Redesigning a minibinder against a Halococcus polyketide cyclase/dehydrase

The target, a polyketide cyclase/dehydrase from Halococcus: MDFEYRVRVAAPATDVFSFVADPRNDRQWKDRVVAVDEFDGGMAVGARWTRVVRTAGGRSENVEECTRYEAPTTFGYRTVVGRTPVEVTYTLATCDGETVVIYTGSMAFRGRMRVLAPFVRGRIERGIGSSVDRLVERFEPTTADRTDAAVSSEPAV

The starting binder, 90 residues long: MSKHFKEDLKEFYKWLDEEIKDLPDEDKETVRKMAFRMGMALSSPDFSPENVRRTILGSEKFKALSPASKQFLEDFLELAVEWANNYGFY

The predicted pose of the binder on its target:
Amino acid sequence: MDFEYRVRVAAPATDVFSFVADPRNDRQWKDRVVAVDEFDGGMAVGARWTRVVRTAGGRSENVEECTRYEAPTTFGYRTVVGRTPVEVTYTLATCDGETVVIYTGSMAFRGRMRVLAPFVRGRIERGIGSSVDRLVERFEPTTADRTDAAVSSEPAV
Amino acid sequence: MSKHFKEDLKEFYKWLDEEIKDLPDEDKETVRKMAFRMGMALSSPDFSPENVRRTILGSEKFKALSPASKQFLEDFLELAVEWANNYGFY
């Protein structure tokens, strides 16, 4: 399945990129991520890290590998060890002193899991949407200004 | 419902109807409905296999199914449980 989200973040692209391209930050904005291991901070194409996520059955580990790293505009990764392979790209562009983040990706359903697509797509999309909302909120200027930021978190169609 | 849901659902029923083609004809509508209900339960972050077993597999309509029809629905539930136990959100 393929997905695409387009959101506006109230921060410069260099700040947004530094945050999203460091997988050690994932637990700050992705609720299901509980740990990231085996990453020393040296992001480059071919760099790997182990992402630990919470599931209904406990915890699941995935090894991710950086596929694109072009600061401050492009960060991509793919699952190289894991049960649900994903490929993800963040594309950042400056707009009026803010950042437009285009979050694209694909998830492969393998074997018999493909038949679950109608039931799990909405759940996956809602999880990604929640993470994107937290990214936007992370960079909100103040509590008084936060009521306007939520409007920009709608998924791209 | 998204545009993707309608298309995904067509593929689901195409697969389902092929899988159940040799089941008793009188069971097929019930099996289709129960498989869909199991899938919709999986779509919730509060998915509970125990609740599905109590409400669907414990129902009189399920108990009236042939052994082959029951086994198909049990196998489908196990597929949903396997997904839920091994996958998180990304």
């Amino acid at each position: 399945m393929d997905f695409e989200y387009r959101v506006r973040v109230a921060a410069p692209a260099t700040d947004v990129f530094s945050f999203v391209a460091d997988p050690r930050n994932d637990r700050q904005w992705k609720d299901r991520v509980v740990a990231v291991d085996e990453f020393d901070g040296g992001m480059a194409v071919g760099a790997r890290w182990t992402r630990v996520v919470r599931t209904a059955g406990g915890r699941s580990e995935n090894v991710e590998e950086c596929t694109r790293y072009e600061a401050p505009t492009t960060f991509g990764y793919r699952t190289v060890v894991g049960r649900t392979p994903v490929e993800v790209t963040y594309t950042l562009a400056t707009c009026d002193g803010e950042t437009v983040v285009i979050y694209t990706g694909s998830m492969a359903f393998r074997g018999r899991m493909r038949v679950l697509a109608p039931f799990v797509r909405g759940r996956i999309e809602r999880g990604i949407g929640s993470s994107v909302d937290r990214l936007v909120e992370r960079f909100e200027p103040t509590t008084a200004d936060r009521t306007d930021a939520a409007v920009s978190s709608e998924p791209a169609v | 419902m998204s545009k993707h849901f309608k298309e995904d659902l067509k593929e689901f029923y195409k697969w389902l109807d092929e899988e159940i083609k040799d089941l008793p004809d009188e069971d097929k509508e019930t099996v289709r409905k129960m498989a869909f209900r199991m899938g919709m339960a999986l779509s919730s972050p509060d998915f509970s296999p125990e609740n599905v077993r109590r409400t669907i597999l414990g129902s009189e309509k399920f108990k009236a199914l042939s052994p082959a029809s029951k086994q198909f629905l049990e196998d489908f539930l196990e597929l949903a449980v396997e997904w839920a136990n091994n996958y998180g959100f990304y």

The site included a helical stretch of the target where hydrophobic Met113, Leu116, Pro118 and Phe119 lay among Arg121, Arg123 and Arg126. Binder helices 1, 2 and 5 covered this stretch, while the binder's C-terminal tail reached target strand residues Arg51 and Asn62. All structures and effects on binding were computed, not measured. Each trial altered the working design, meaning the best binder up to that point.

Trial 1 changed Phe5 to Val, Gly39 to Ser, Leu42 to Met and Asn86 to His. On the target, Pro118 had met the phenylalanine, Phe119 had grazed the glycine, Leu116 and Val120 had cradled the leucine, and Arg83 had hydrogen-bonded to the asparagine. With these changes introduced, we saw far looser predicted binding. The variant could not be placed reliably on the target, so no particular contact could be blamed.

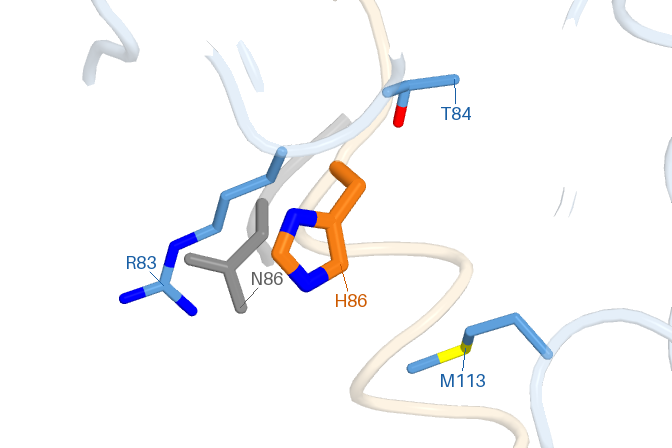
Asn86 to His, overlaid on the earlier pose near target Arg83, Thr84 and Met113, with the old side chain gray, the new one orange and target residues blue. In every panel, a dashed line is a polar contact in that particular model; the description keeps to bonds found in a majority of the models.

Trial 2 changed Phe36 to Tyr, against target Phe119, and Pro45 to Leu, in a loop skimming target Arg123 and Arg126. When these went into the binder, predicted affinity held, and the working design stayed. Tyrosine preserved the aromatic contact, while leucine settled against target Arg126 and Gly127 without evident benefit.

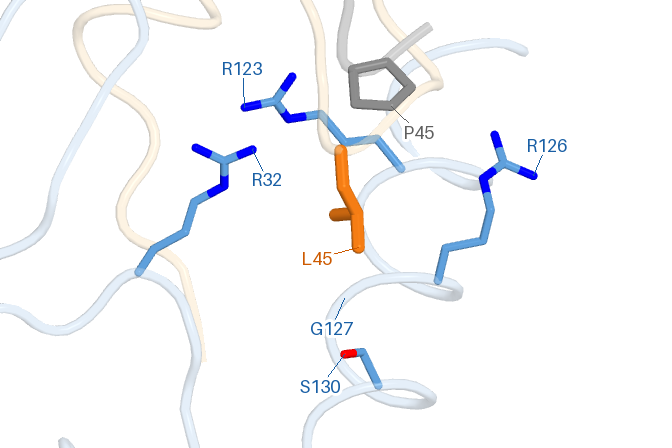
Pro45 to Leu, with target Arg123, Arg126 and Gly127.

Trial 3 changed Phe12 to Arg and Phe47 to Leu. The first ring had rested on target Pro118 and Phe119, and the second had brushed target Arg123. Following these changes, the modelled complex was far less stable. No dependable binding arrangement emerged, plausibly because a charged side chain suited that hydrophobic patch poorly.

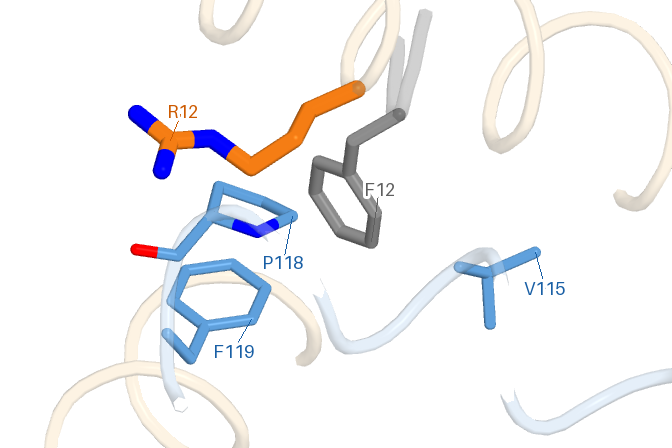
Phe12 to Arg, overlaid on the earlier pose near target Val115, Pro118 and Phe119.

Trial 4 changed Phe12 to Leu, Phe36 to Ile, Pro45 to Arg and Tyr90 to Phe. Both original phenylalanines had touched target Phe119, the proline had bordered target Arg123, and the tyrosine had hydrogen-bonded to target Asn62. This variant was predicted to be a worse binder than the working design. Phe90 moved to target Thr84, Val86 and Met107, while Ile36 hardly reached target Phe119. Removing aromatic rings around that residue may have been costly.

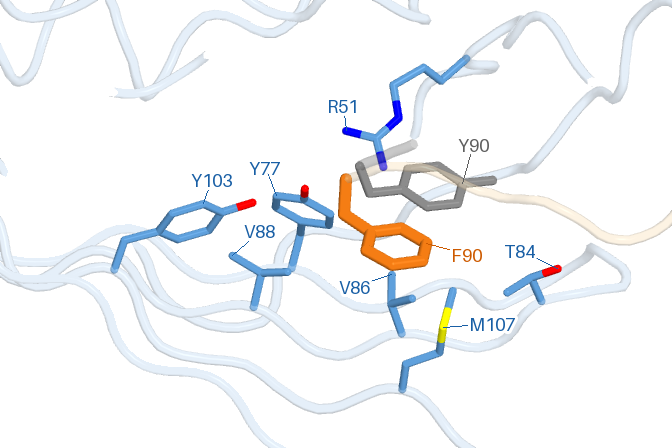
Tyr90 to Phe, with target Arg51, Thr84, Val86 and Met107.

Trial 5 changed Phe5 to Tyr, against target Pro118, and Gly88 to Pro, where the tail grazed target Val53 and Thr55. This form was expected to grip the target about as tightly, and was not kept. Tyrosine retained the ring contact and proline leaned on target Val53 and Thr84, but binder Trp83 left target Arg123, so gains and losses may have cancelled.

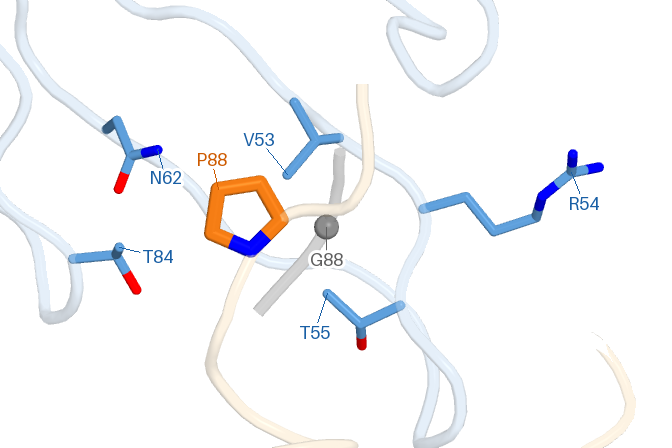
Gly88 to Pro, with target Val53, Thr55 and Thr84.

Trial 6 changed Ser44 to Ala, Leu79 to Phe, Gly88 to Pro and Tyr90 to His. The serine and glycine had made little contact, whereas the leucine had touched target Arg112, Met113 and Leu116, and the tyrosine target Arg51 and Asn62. Of the two designs, the better predicted binder was the working design. Phe79 kept the leucine's partners, but His90 abandoned the tyrosine's for target Val53, perhaps a poor exchange.

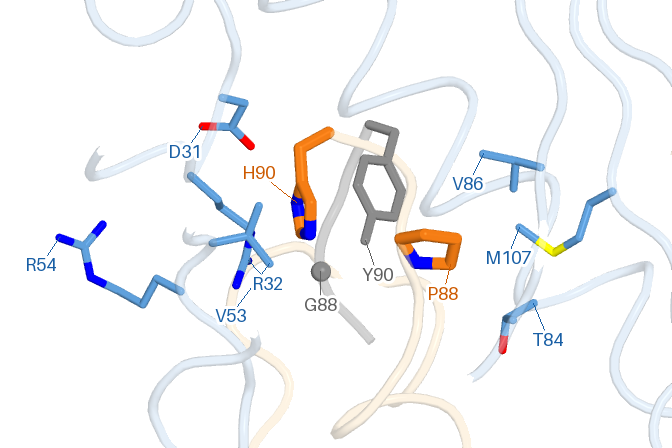
Tyr90 to His and Gly88 to Pro, with target Val53, Thr84, Val86 and Met107.

Trial 7 changed Ser44 to Asp, near target Arg123, and Tyr87 to Gln, removing a ring from target Thr84. With this pair introduced, predicted binding was roughly steady, and the working design remained. Both new side chains made only glancing contacts. The aspartate formed no salt bridge, and the lost ring had apparently contributed little.

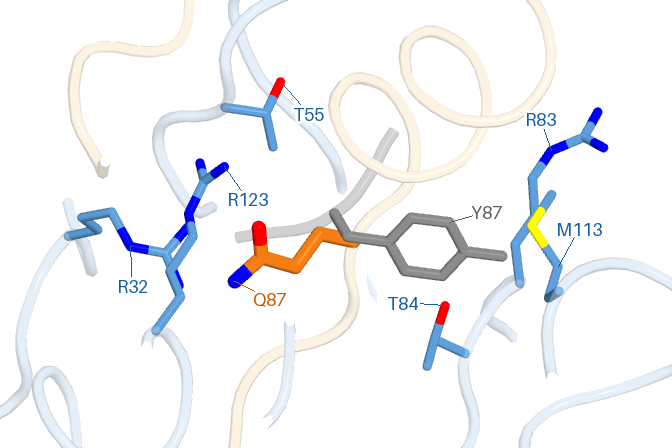
Tyr87 to Gln, with target Arg32, Thr84 and Arg123.

Trial 8 changed Asp8 to Glu and Tyr87 to Glu. The aspartate, in helix 1, had formed a salt bridge with target Arg121, and the tyrosine had lain against target Thr84. When both went in, predicted affinity rose greatly, and the variant became the working design. Glu8 kept the existing bridge, while Glu87 made new ones to target Arg32 and Arg123. An acid between these positive side chains was the likeliest explanation, although neither change was tested alone.

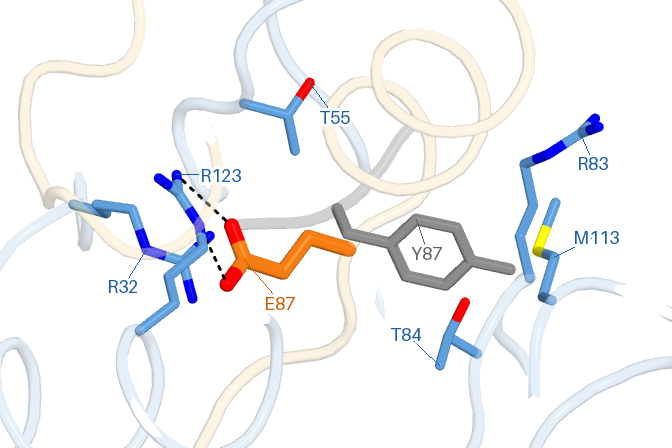
Tyr87 to Glu, with target Arg32, Thr84 and Arg123.

Trial 9 changed Phe47 to Trp, on the fringe of target Arg123, and Glu87 to Trp, replacing the acid paired with target Arg32 and Arg123. Following these changes, the modelled complex was less stable. Trp47 remained peripheral and Trp87 lay on target Thr84, suggesting that a large ring could not make up for the salt bridges.

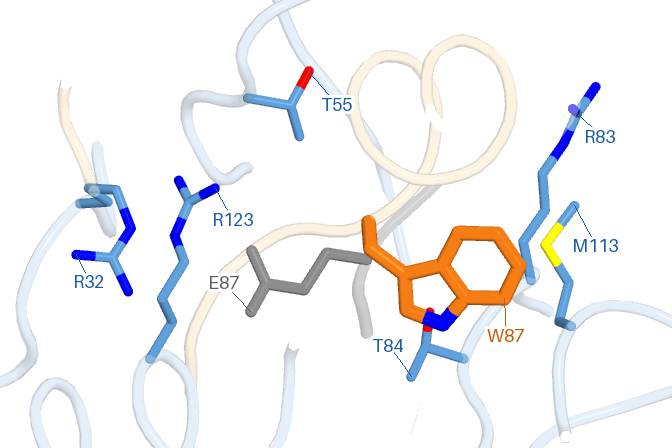
Glu87 to Trp, with target Arg32, Thr84 and Arg123.

Trial 10 changed Glu8 to Tyr, Trp83 to Tyr, Asn86 to Met and Glu87 to Gln. Both acids had paired with target arginines, the tryptophan had nestled among target Met107, Met113, Leu116 and Val120, and the asparagine had bonded to target Arg83. The variant was a far worse predicted binder than the working design. Tyr83 kept much of the packing, but the salt bridges at binder positions 8 and 87 vanished. Glutamine resembles glutamate in shape, so its feeble contacts pointed to a role for charge.

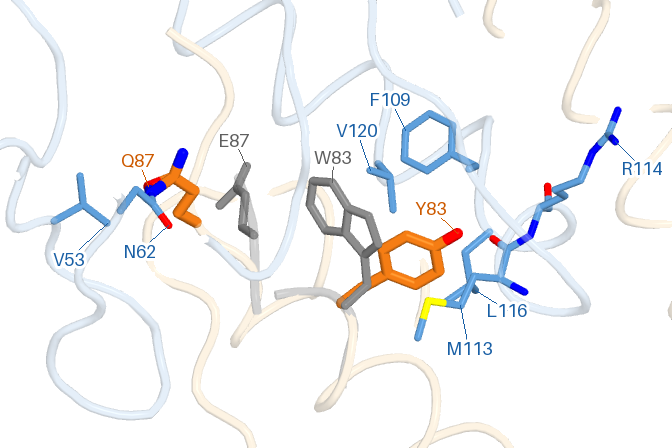
Trp83 to Tyr and Glu87 to Gln, with target Val53, Phe109, Met113, Leu116 and Val120.

Trial 11 changed Phe76 to Tyr, Asn85 to Ser, Glu87 to Met and Tyr90 to Glu. Their target partners had included, respectively, Leu116, Thr55 and Gly57, the arginine pair, and a hydrophobic pocket of Phe3, Val86, Ile124 and Ile128, where the tyrosine by then sat. This form was expected to grip far less tightly. Met87 could form no salt bridges, and Glu90 left the pocket for target Arg32. That new pairing apparently failed to repay the losses.

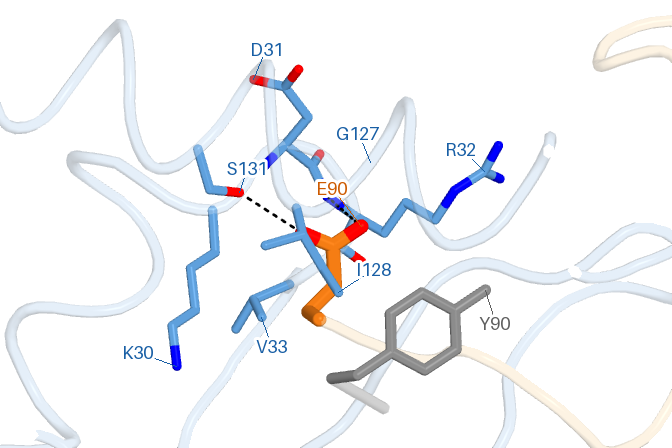
Tyr90 to Glu, with target Lys30, Arg32 and Val33.

Trial 12 changed Pro45 to Asp, Ala84 to Val, Asn85 to Asp and Gly88 to Asp. The proline had touched target Arg126, the alanine had grazed target Ala56, the asparagine had bonded to target Thr55 and Gly57, and the glycine's backbone to target Arg32. Of the two designs, the better predicted binder was the variant, which became the working design. Asp45 formed a salt bridge with target Arg126, Val84 pressed against target Ala56, and Asp85 kept the hydrogen bonds. Asp88 paired with target Arg51 and bonded to target Asn62, despite the like charge of target Glu64 nearby. Better charge matching probably helped, though no change was isolated.

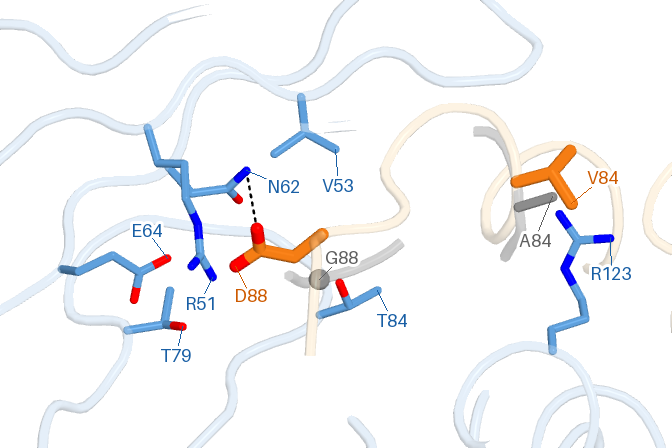
Gly88 to Asp and Ala84 to Val, with target Arg51, Asn62 and Glu64.

Trial 13 changed Phe89 to Pro and Tyr90 to Phe. The phenylalanine had spread across target residues including Lys30, Val33 and Val53, while the tyrosine had hydrogen-bonded to target Thr84 and touched target Val86, Met107 and Ile124. With both introduced, we saw tighter predicted binding, and both were carried forward. Pro89 rested on target Val33 and Val53, and Phe90 additionally reached target Phe3, Val88 and Ile128. A ring without a hydroxyl probably suited this pocket, and proline may have steadied the tail. Context evidently mattered, since Phe90 had also appeared in the unsuccessful trial 4.

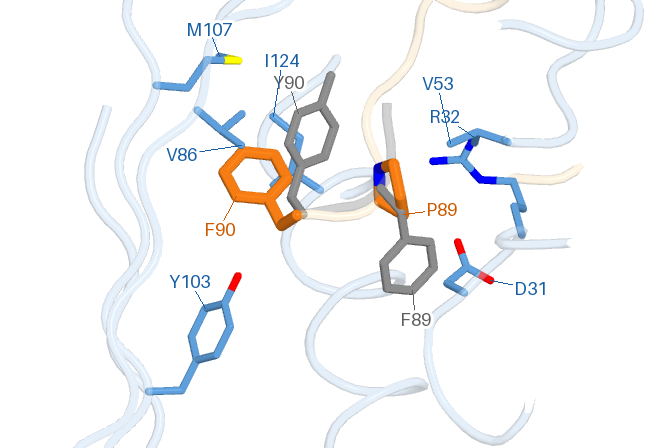
Tyr90 to Phe and Phe89 to Pro, with target Val53, Val86, Met107 and Ile124.

Trial 14 changed Phe12 to Tyr, against target Phe119, and Glu82 to Tyr, against target Met113. Following these changes, the modelled complex was far less stable. Both tyrosines kept those partners, so their contacts did not explain the size of the drop. Small displacements may have contributed, as binder Leu9 left target Phe119 and helix 5 lost hydrogen bonds to target Ala56 and Thr84.

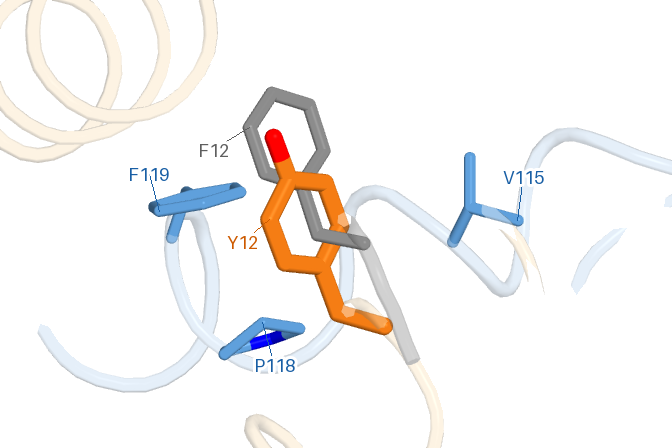
Phe12 to Tyr, with target Val115, Pro118 and Phe119.

Trial 15 changed Leu79 to Ala and Asp88 to Ile. The leucine had lain against target Arg112, Met113 and Leu116, and the aspartate had engaged target Arg51 and Asn62. When these went in, predicted affinity fell sharply. Alanine scarcely reached the old partners, and isoleucine offered packing without the salt bridge or hydrogen bonds. Either loss could have been responsible.

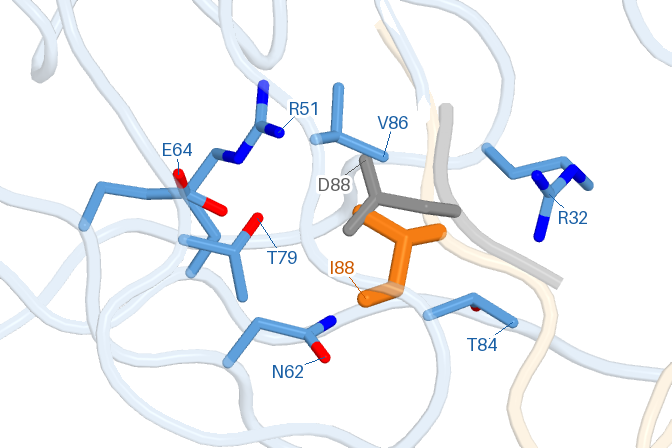
Asp88 to Ile, with target Arg51, Asn62, Thr79 and Val86.

Trial 16 changed Phe47 to Tyr, just within reach of target Arg123, and Asp88 to Ser, replacing the partner of target Arg51. This variant was predicted to bind worse than the working design. Tyr47 stayed marginal, and Ser88 hydrogen-bonded to target Asn62 and Thr84 but lacked the salt bridge. Polarity alone seemed insufficient here.

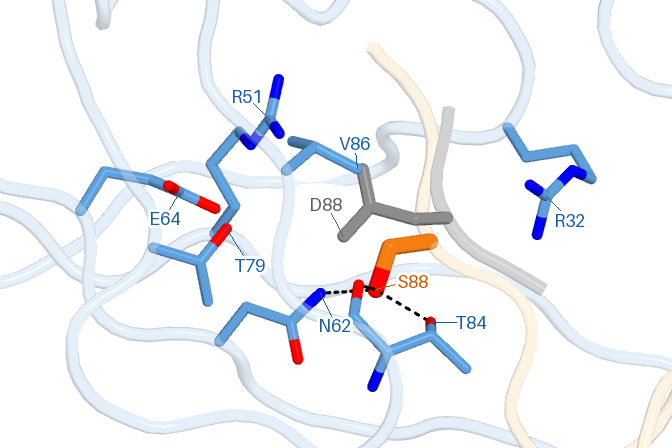
Asp88 to Ser, with target Arg51, Asn62 and Thr84.

Trial 17 changed Glu8 to Gln, Ser43 to His, Glu87 to Pro and Asp88 to Glu. The acids had paired with target Arg121, Arg123 and Arg51, respectively, and the serine had touched target Phe119 and Arg126. This form was expected to grip far less tightly. His43 kept the serine's partners, but those salt bridges all disappeared. Glu88, though still acidic, lay against target Met107, perhaps because it was too long or because the adjacent proline redirected the tail.

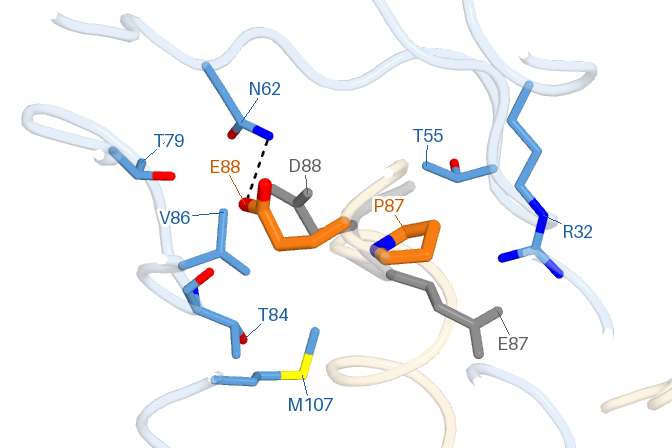
Asp88 to Glu and Glu87 to Pro, with target Arg32, Thr55, Asn62 and Met107.

Trial 18 changed Trp15 to Pro, Gly39 to Ala, Met40 to Asn and Glu82 to Tyr. On the target, Val115 had met the tryptophan, Phe119 the methionine and faintly the glycine, and Met113 the glutamate. Of the two designs, the better predicted binder was by far the working design. Ala39 reached target Phe119, but Asn40 and Tyr82 made little contact, and binder His4, Phe5 and Glu8 lost packing. Proline lacks the backbone hydrogen that a helix uses for bonding, and may have distorted helix 1.

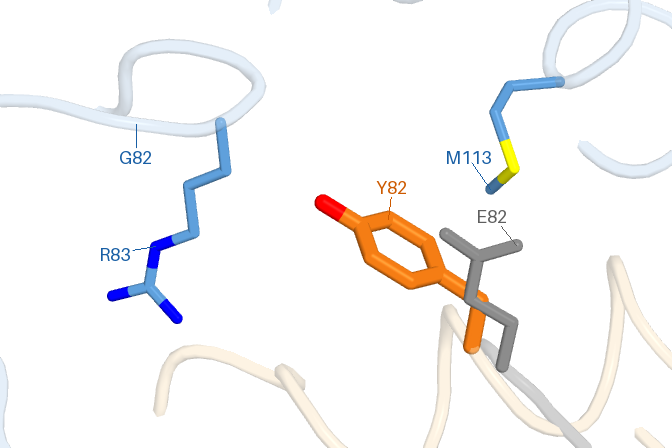
Glu82 to Tyr, with target Gly82, Arg83 and Met113.

The best design overall came from trial 13 and was predicted to bind far better than the start, with a confidently modelled interface. It carried Asp8 to Glu, Pro45 to Asp, Ala84 to Val, Asn85 to Asp, Tyr87 to Glu, Gly88 to Asp, Phe89 to Pro and Tyr90 to Phe.

The final sequence: MSKHFKEELKEFYKWLDEEIKDLPDEDKETVRKMAFRMGMALSSDDFSPENVRRTILGSEKFKALSPASKQFLEDFLELAVEWVDNEDPF

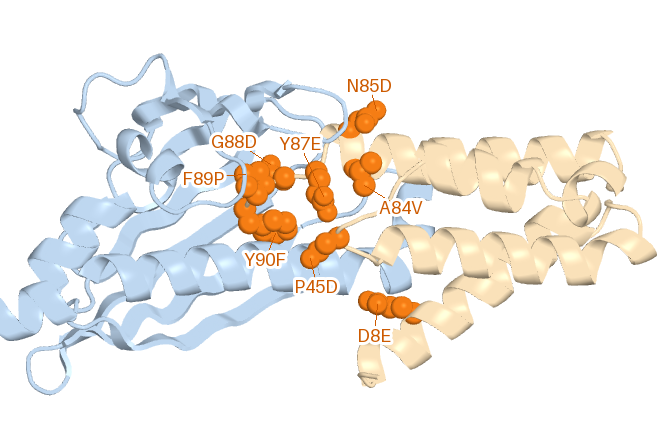
The final complex, with the target pale blue, the binder pale orange and side chains that differ from the start as orange spheres.

Against this target, the predictions favored acids placed where they could reach arginines: binder Glu8 at target Arg121, Asp45 at target Arg126, Glu87 between target Arg32 and Arg123, and Asp88 at target Arg51. They also favored a tail ending in Pro89 and Phe90, with the ring in the target's hydrophobic pocket. The rest of the interface relied largely on nonpolar side chains, with binder Phe5, Leu9, Phe12, Phe36, Met40 and Leu42 around target Pro118 and Phe119, and binder Phe76, Leu79 and Trp83 around target Met113 and Leu116.

The predictions disfavored variants that removed the acid at binder position 87 or 88, replaced Phe12, made position 90 charged, shrank Leu79 or put proline within helix 1. Tyrosine was tolerated at binder positions 5 and 36. Because every trial combined changes, these preferences remained inferences, best supported at positions 87 and 88, where several different replacements pointed the same way.